Side-chain variation in a minibinder directed at ribosomal protein uS15

A helical surface that mixes positive charges with exposed hydrocarbon poses a double problem: a binder must cover the nonpolar groups while leaving the charged ones either paired or in water. The target here, bacterial small ribosomal subunit protein uS15, presents such a surface to a 69-residue minibinder.

Target sequence: MSLDTAEKQKLIENHQVHPTDTGSAEVQVAMLSKRISKLSDHLQGNIHDFASRQGLLKMIGKRKRLLSYLKDKNVQKYQELVKKIGIRG

Starting binder sequence: QSLEGLSLEERDRVLNDRAAARIIARAERLFDEAIENGSPDSAQQRIIDELDEDFRRVDAADAAEIAAQ

Computed backbone of the complex, before any changes:
């Protein structure tokens, strides 16, 4: 499953705060968080869907790497993002 | 959450949700370790393969339970 174009644009606008090295990472984390939530809901009724399980695990790993990058570059922005999206810091 | 009083479908959903939550929590730990070790990209496929084995154990346990009914 993927986000439609309107959802992508809204997430980009909501998380685009400055054209800096970290702005792209913030947008990617927001998009991944939405995709992870949708896929997790899908799996509750379709746990044996192999492709969805693989996709979920890949997205979790990517989000972890981006969050680690953000934490290293700007702890305050990292904390704001975690609070805004509701993920574990 | 108690399984008492749930239909077979409701019980299966709850057990599958618990299994997924355990595997996701383990995924987060394994990816954190890979980041700390400086090898997040190179370790990614190995970690995914290991976690896929966790899901396959859930599949096998479900199949064994159904066959025992």
């Amino acid at each position: 499953m993927s986000l439609d174009t309107a959802e992508k644009q809204k997430l980009i606008e909501n998380h685009q705060v400055h054209p800096t090295d970290t702005g792209s990472a913030e947008v990617q984390v927001a998009m991944l968080s939405k995709r992870i939530s949708k896929l997790s809901d899908h799996l509750q009724g379709n746990i044996h869907d192999f492709a969805s399980r693989q996709g979920l695990l890949k997205m979790i790993g990517k989000r972890k790497r981006l969050l680690s990058y953000l934490k290293d570059k700007n702890v305050q922005k990292y904390q704001e993002l975690v609070k805004k999206i509701g993920i574990r810091g | 959450q108690s399984l008492e009083g749930l239909s077979l479908e409701e019980r299966d959903r709850v057990l599958n949700d618990r299994a997924a939550a355990r595997i996701i929590a383990r995924a987060e730990r394994l990816f954190d370790e890979a980041i700390e070790n400086g090898s997040p990209d190179s370790a990614q496929q190995r970690i995914i393969d290991e976690l896929d084995e966790d899901f396959r154990r859930v599949d096998a346990a479900d199949a064994a339970e159904i066959a025992a009914q």

All structures and binding effects are computed rather than measured, and may be mistaken. Each mutant is built from and compared with the parent, the best design up to that point.

1. Lysine in place of Asp17, with glutamate in place of Asp52, gives a far better predicted binder. The starting design has no reliably modelled position on the target. In the mutant, Lys17 rests against target Gln44, while Glu52 lies against target Phe50, forms a salt bridge with Arg53 and hydrogen-bonds to Gln54. Glutamate's extra methylene plausibly brings its charge within reach of these partners, although either mutation could account for the gain. This mutant becomes the parent.

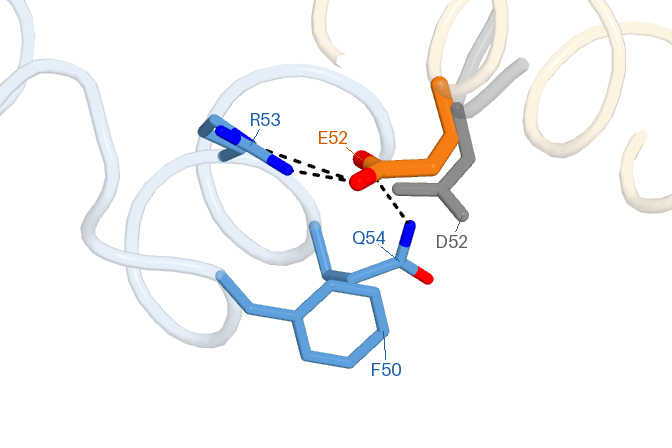
Glutamate (new side chain, orange) in place of Asp52 (old side chain, gray), with target Phe50, Arg53 and Gln54 (blue). Throughout, dashed lines are the polar contacts of just the one model drawn; the description keeps to bonds found in a majority of the models.

2. Serine in place of Arg13 and asparagine in place of Asp62 are predicted to impair binding greatly. The short serine hardly reaches target Gln44, against which arginine packs, and binder Asn16 loses both its packing on that residue and its hydrogen bond to the backbone there. Asn62 still touches target His48 but no longer hydrogen-bonds to it. Either loss could matter, and the parent is kept.

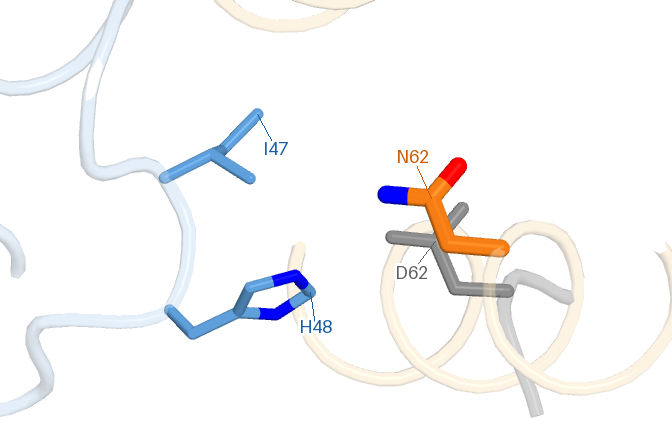
Asparagine in place of Asp62, with target Ile47 and His48.

3. With tryptophan in place of Phe31 and asparagine in place of Asp62, the mutant is expected to be a much weaker binder. The larger ring keeps target Gly61 and Lys64 but trades Ile60 for Arg65, suggesting a poorer nonpolar fit. Asn62 preserves the contacts with target His48. Elsewhere, binder Asn16 separates from target Gln44, and binder Glu52 from target Phe50. Neither mutation is retained.

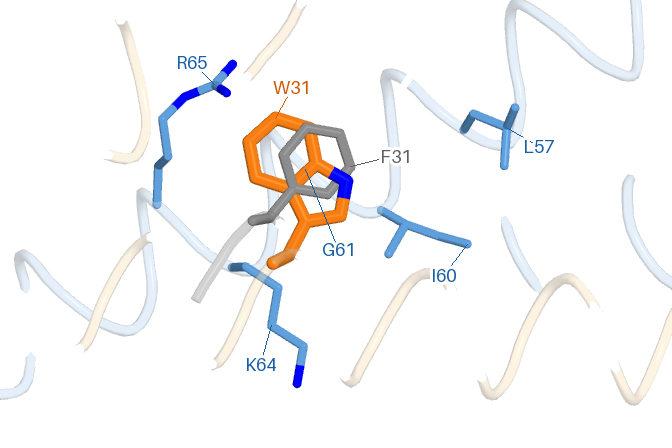
Tryptophan in place of Phe31, with target Ile60, Gly61, Lys64 and Arg65.

4. Proline in place of Asp32, together with leucine in place of Ile48, is predicted to destabilize the complex severely. No dependable bound arrangement emerges. In the parent, which stands, Asp32 forms a salt bridge with target Lys64, and Ile48 sits against target Leu57 and Lys58. Proline removes that charge and lacks the amide hydrogen a helix relies on, making it the likelier cause, though leucine may contribute.

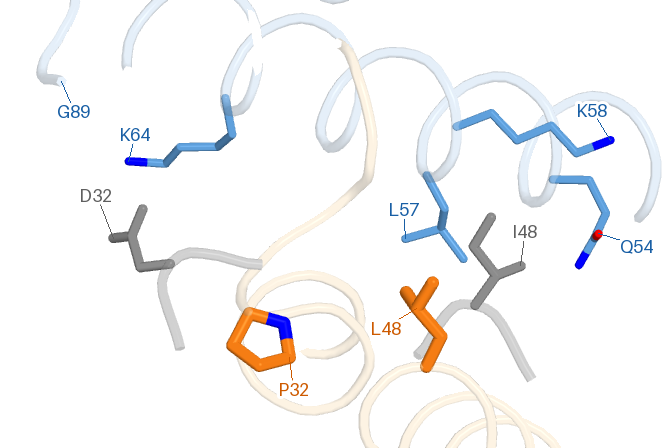
Proline in place of Asp32 and leucine in place of Ile48, overlaid on the parent's pose, with target Leu57, Lys58 and Lys64.

5. Leucine in place of Ile23 and aspartate in place of Glu28 yield a poorer predicted binder. Leu23 makes fuller contact, reaching target Arg53 and Leu57, while the shorter acid switches its salt bridge from target Arg63 to Lys64. Three other binder contacts disappear: Ile35 with target Arg65, Glu52 with target Gln54, and the Asp59 salt bridge with target Arg53. These losses apparently outweigh the added packing, and the parent is unchanged.

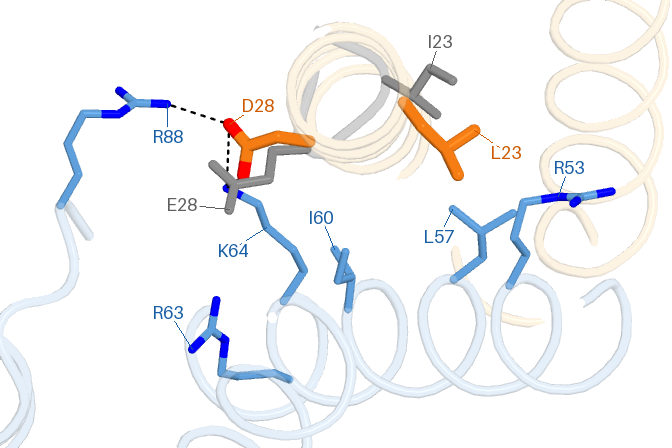
Aspartate in place of Glu28 and leucine in place of Ile23, with target Arg53, Leu57, Arg63 and Lys64.

6. The pairing of leucine in place of Lys17 with serine in place of Asp59 is predicted to be highly damaging. The mutant cannot be placed on the target with confidence and is set aside. The parent's Asp59 hydrogen-bonds to target His48 and pairs with Arg53, a role that a small, neutral serine probably cannot fill. Replacing Lys17 may also disturb packing on target Gln44.

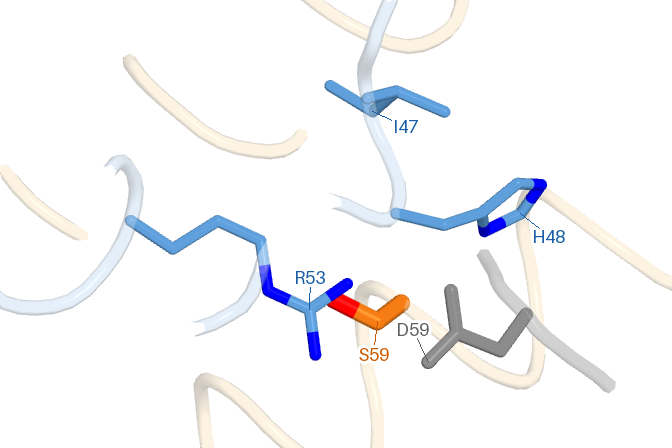
Serine in place of Asp59, overlaid on the parent's pose, with target Ile47, His48 and Arg53.

7. Threonine in place of Ser39, with glutamate in place of Asp59, makes a far poorer predicted binder. Loop position 39 has no persistent target contact in either form. Glu59 keeps the salt bridge to target Arg53 but loses the hydrogen bond to His48, and binder Asn16 loses its bond to the backbone of target Gln44. These modest changes do not clearly explain so large a decline. The parent remains.

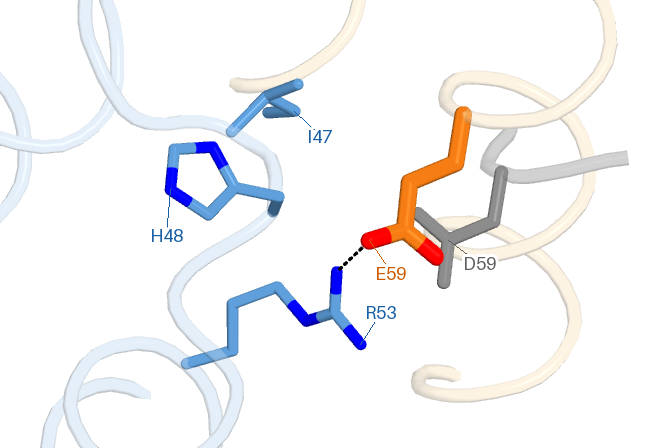
Glutamate in place of Asp59, with target Ile47, His48 and Arg53.

8. Glutamate in place of binder Gln44, phenylalanine in place of Ile48 and alanine in place of Leu51 are together predicted to impair binding severely. The mutant's bound position is uncertain. In the parent, Ile48 and Leu51 both cover target Leu57, and binder Gln44 hydrogen-bonds to target Arg65. A bulky ring beside a truncated side chain may spoil that nonpolar fit, though no mutation is isolated. All three are dropped.

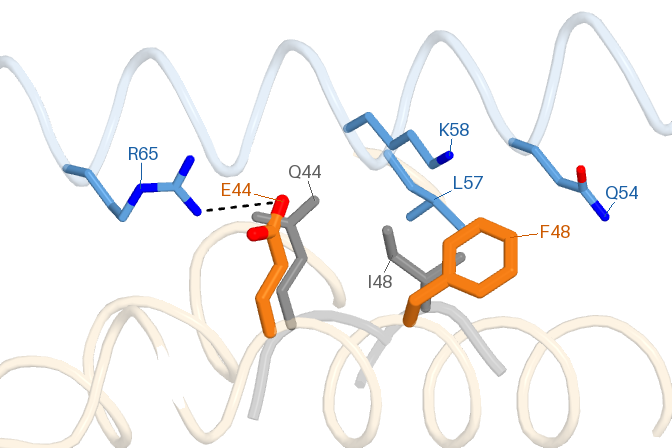
Phenylalanine in place of Ile48 and glutamate in place of binder Gln44, with target Gln54, Leu57, Lys58 and Arg65.

9. Tyrosine in place of Phe31 and glutamate in place of binder Gln44 are predicted to be tolerated, with little net change. Tyrosine preserves the ring's packing and adds a hydrogen bond to the backbone of target Leu57, while Glu44 forms a salt bridge with target Arg65. Losses elsewhere, including the salt bridge from binder Asp59 to target Arg53, may offset these gains. The parent is kept.

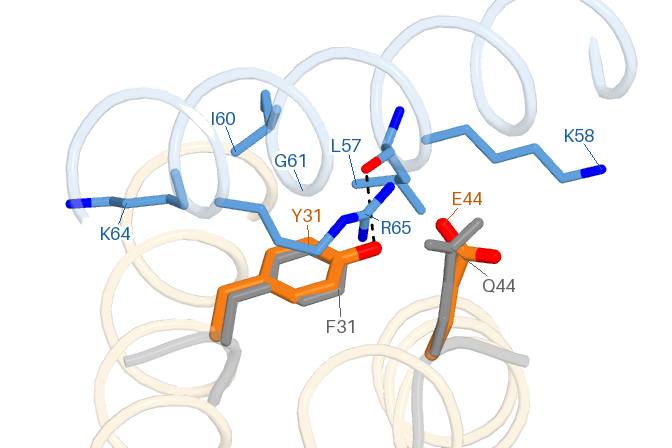
Tyrosine in place of Phe31 and glutamate in place of binder Gln44, with target Leu57, Ile60, Lys64 and Arg65.

10. A mutant carrying glutamine in place of Phe31, glycine in place of Ile35 and glutamate in place of Pro40 is expected to be a far weaker binder. It yields no trustworthy model of the complex. Between them, the original residues cover target Ile60, Gly61, Lys64, Arg65 and Ser68. The replacements presumably strip away this nonpolar cover, and glycine may loosen the first helix. None is carried forward.

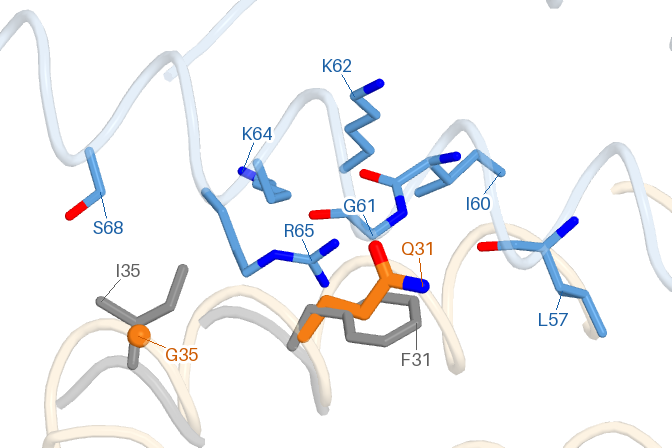
Glutamine in place of Phe31 and glycine in place of Ile35, overlaid on the parent's pose, with target Ile60, Lys64, Arg65 and Ser68.

11. Arginine in place of binder Gln44, with asparagine in place of Asp62, is predicted to destabilize the complex greatly. Arg44 packs against target Gly61 and Arg65, but exchanges a hydrogen bond to Arg65 for a close, probably repulsive, approach of positive charges. Asn62 only grazes target Ile47 and His48. Binder Pro40 leaves target Arg65, and binder Asn16 again loses its hydrogen bond. The parent stands.

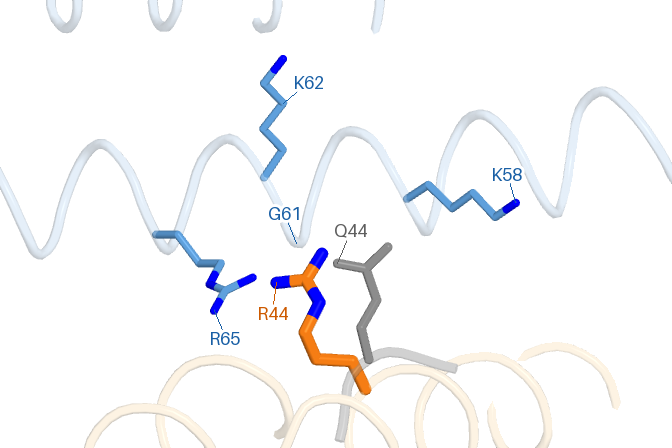
Arginine in place of binder Gln44, with target Lys58, Gly61, Lys62 and Arg65.

12. Isoleucine in place of Ala20, with asparagine in place of Asp62, is predicted to improve binding. Where alanine scarcely reaches target Ile47, isoleucine fits against Leu43, Gln44 and Ile47, and binder Arg13 gains a hydrogen bond to the backbone of target Asp41. Meanwhile, Asn62 gives up target His48, and binder Glu52 loses target Phe50 and Arg53. The added nonpolar burial plausibly outweighs these losses, although Ile20 is not tested alone. Both mutations enter the parent.

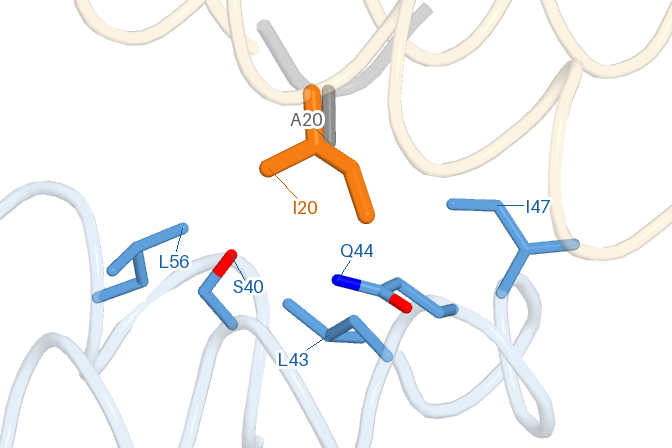
Isoleucine in place of Ala20, with target Leu43, Gln44 and Ile47.

13. With tyrosine in place of Phe31 and glutamate in place of Asp59, predicted binding is about the same. Tyrosine again bonds to the backbone of target Leu57, while Glu59 keeps the salt bridge to target Arg53 but forfeits the hydrogen bond to His48. Binder Glu52 recovers target Phe50 and Arg53, and binder Asn16 leaves target Ile47. The exchanges appear to balance, and the parent is retained.

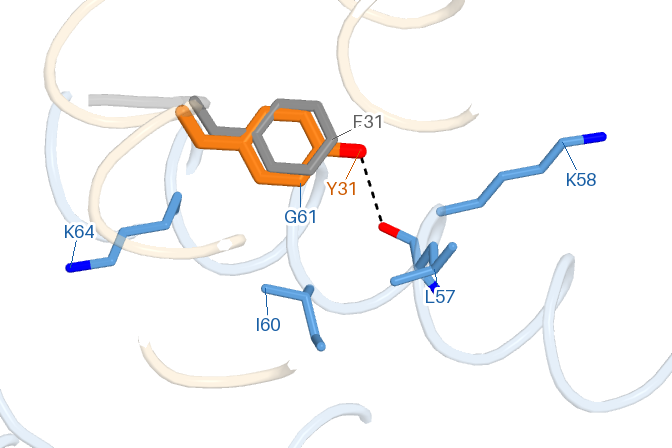
Tyrosine in place of Phe31, with target Leu57, Ile60, Gly61 and Lys64.

14. The combination of isoleucine in place of Asp12, glutamate in place of Asp59 and serine in place of Asn62 is predicted to be advantageous. Glu59 trades the hydrogen bond to target His48 for packing on Ile47 while still pairing with Arg53, and binder Glu52 regains target Phe50 and Arg53. Ile12 and Ser62 merely brush target Gln44 and Ile47, respectively. Because mutants 7 and 13 carry Glu59 without a net gain, any benefit from it probably depends on the surrounding residues. This mutant becomes the parent.

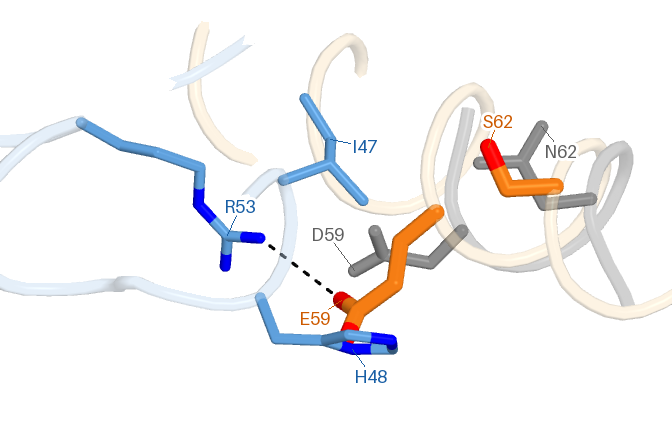
Glutamate in place of Asp59 and serine in place of Asn62, with the earlier binder overlaid on the mutant's pose beside target Ile47, His48 and Arg53.

15. Tyrosine in place of Phe31 and arginine in place of binder Glu53 are predicted to be tolerated, without appreciable gain. Binder position 53 makes no lasting target contact with either charge. Tyrosine keeps the ring contacts and bonds once more to the backbone of target Leu57, which may only repay the cost of removing its hydroxyl from water. Neither mutation is adopted.

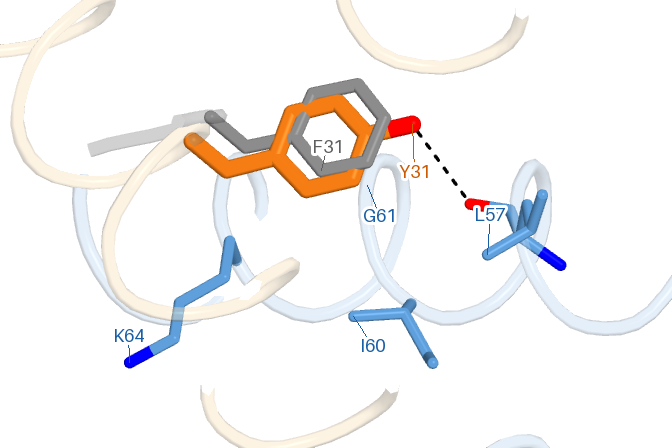
Tyrosine in place of Phe31, with target Leu57, Ile60, Gly61 and Lys64.

16. Tryptophan in place of Ile48 and histidine in place of Glu59 give a poorer predicted binder. Despite its size, tryptophan touches only target Lys58 and loses Leu57. Histidine stays against target Ile47 and His48 but cannot replace the salt bridge to Arg53, and binder Pro40 loses target Arg65. Lost packing and lost charge pairing may both contribute. The parent is kept.

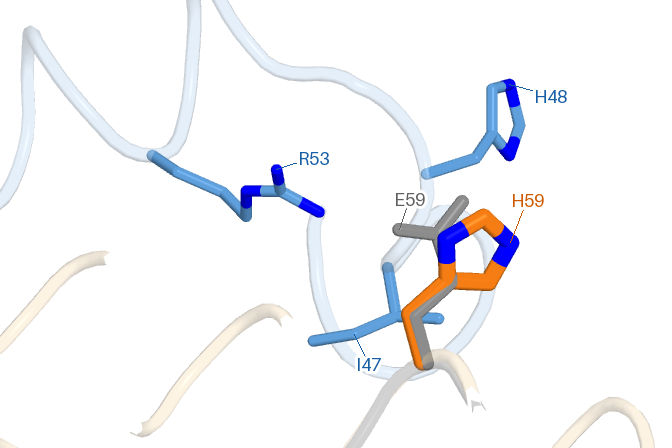
Histidine in place of Glu59, with target Ile47, His48 and Arg53.

The best design overall is mutant 14, a far better predicted binder than the start, with a confidently modelled interface. It carries Ile12, Lys17, Ile20, Glu52, Glu59 and Ser62.

Final binder sequence: QSLEGLSLEERIRVLNKRAIARIIARAERLFDEAIENGSPDSAQQRIIDELEEDFRRVEAASAAEIAAQ

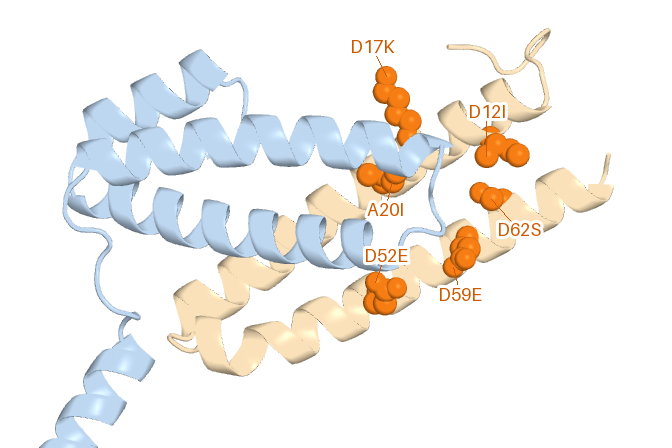
The final complex, with the target in pale blue, the binder in pale orange and side chains that differ from the start as orange spheres.

The predictions favor a nonpolar face spanning two binder helices. Ile20, Phe55 and Val58 cover the patch at target Leu43 and Ile47, while aliphatic Ile48 and Leu51 cover target Leu57. Phe31, for which tyrosine appears equivalent, lies over target Ile60, Gly61 and Lys64, and Ile35 and Pro40 extend the cover to target Arg65.

Around this face, they favor acids opposite the target's positive charges: binder Glu52 and Glu59 at Arg53, binder Glu28 at Arg63, and binder Asp32 at Lys64 and Arg88. Glutamine or glutamate suits binder position 44, and binder Arg13, Asn16 and Lys17 gather around target Gln44. Since every mutant combines mutations, individual preferences remain inferences. With that limit, the predictions favor avoiding a positive charge facing target Arg65, loss of the acid at binder position 59, aromatic rings at 48, tryptophan or glutamine at 31, and proline or glycine within the first helix.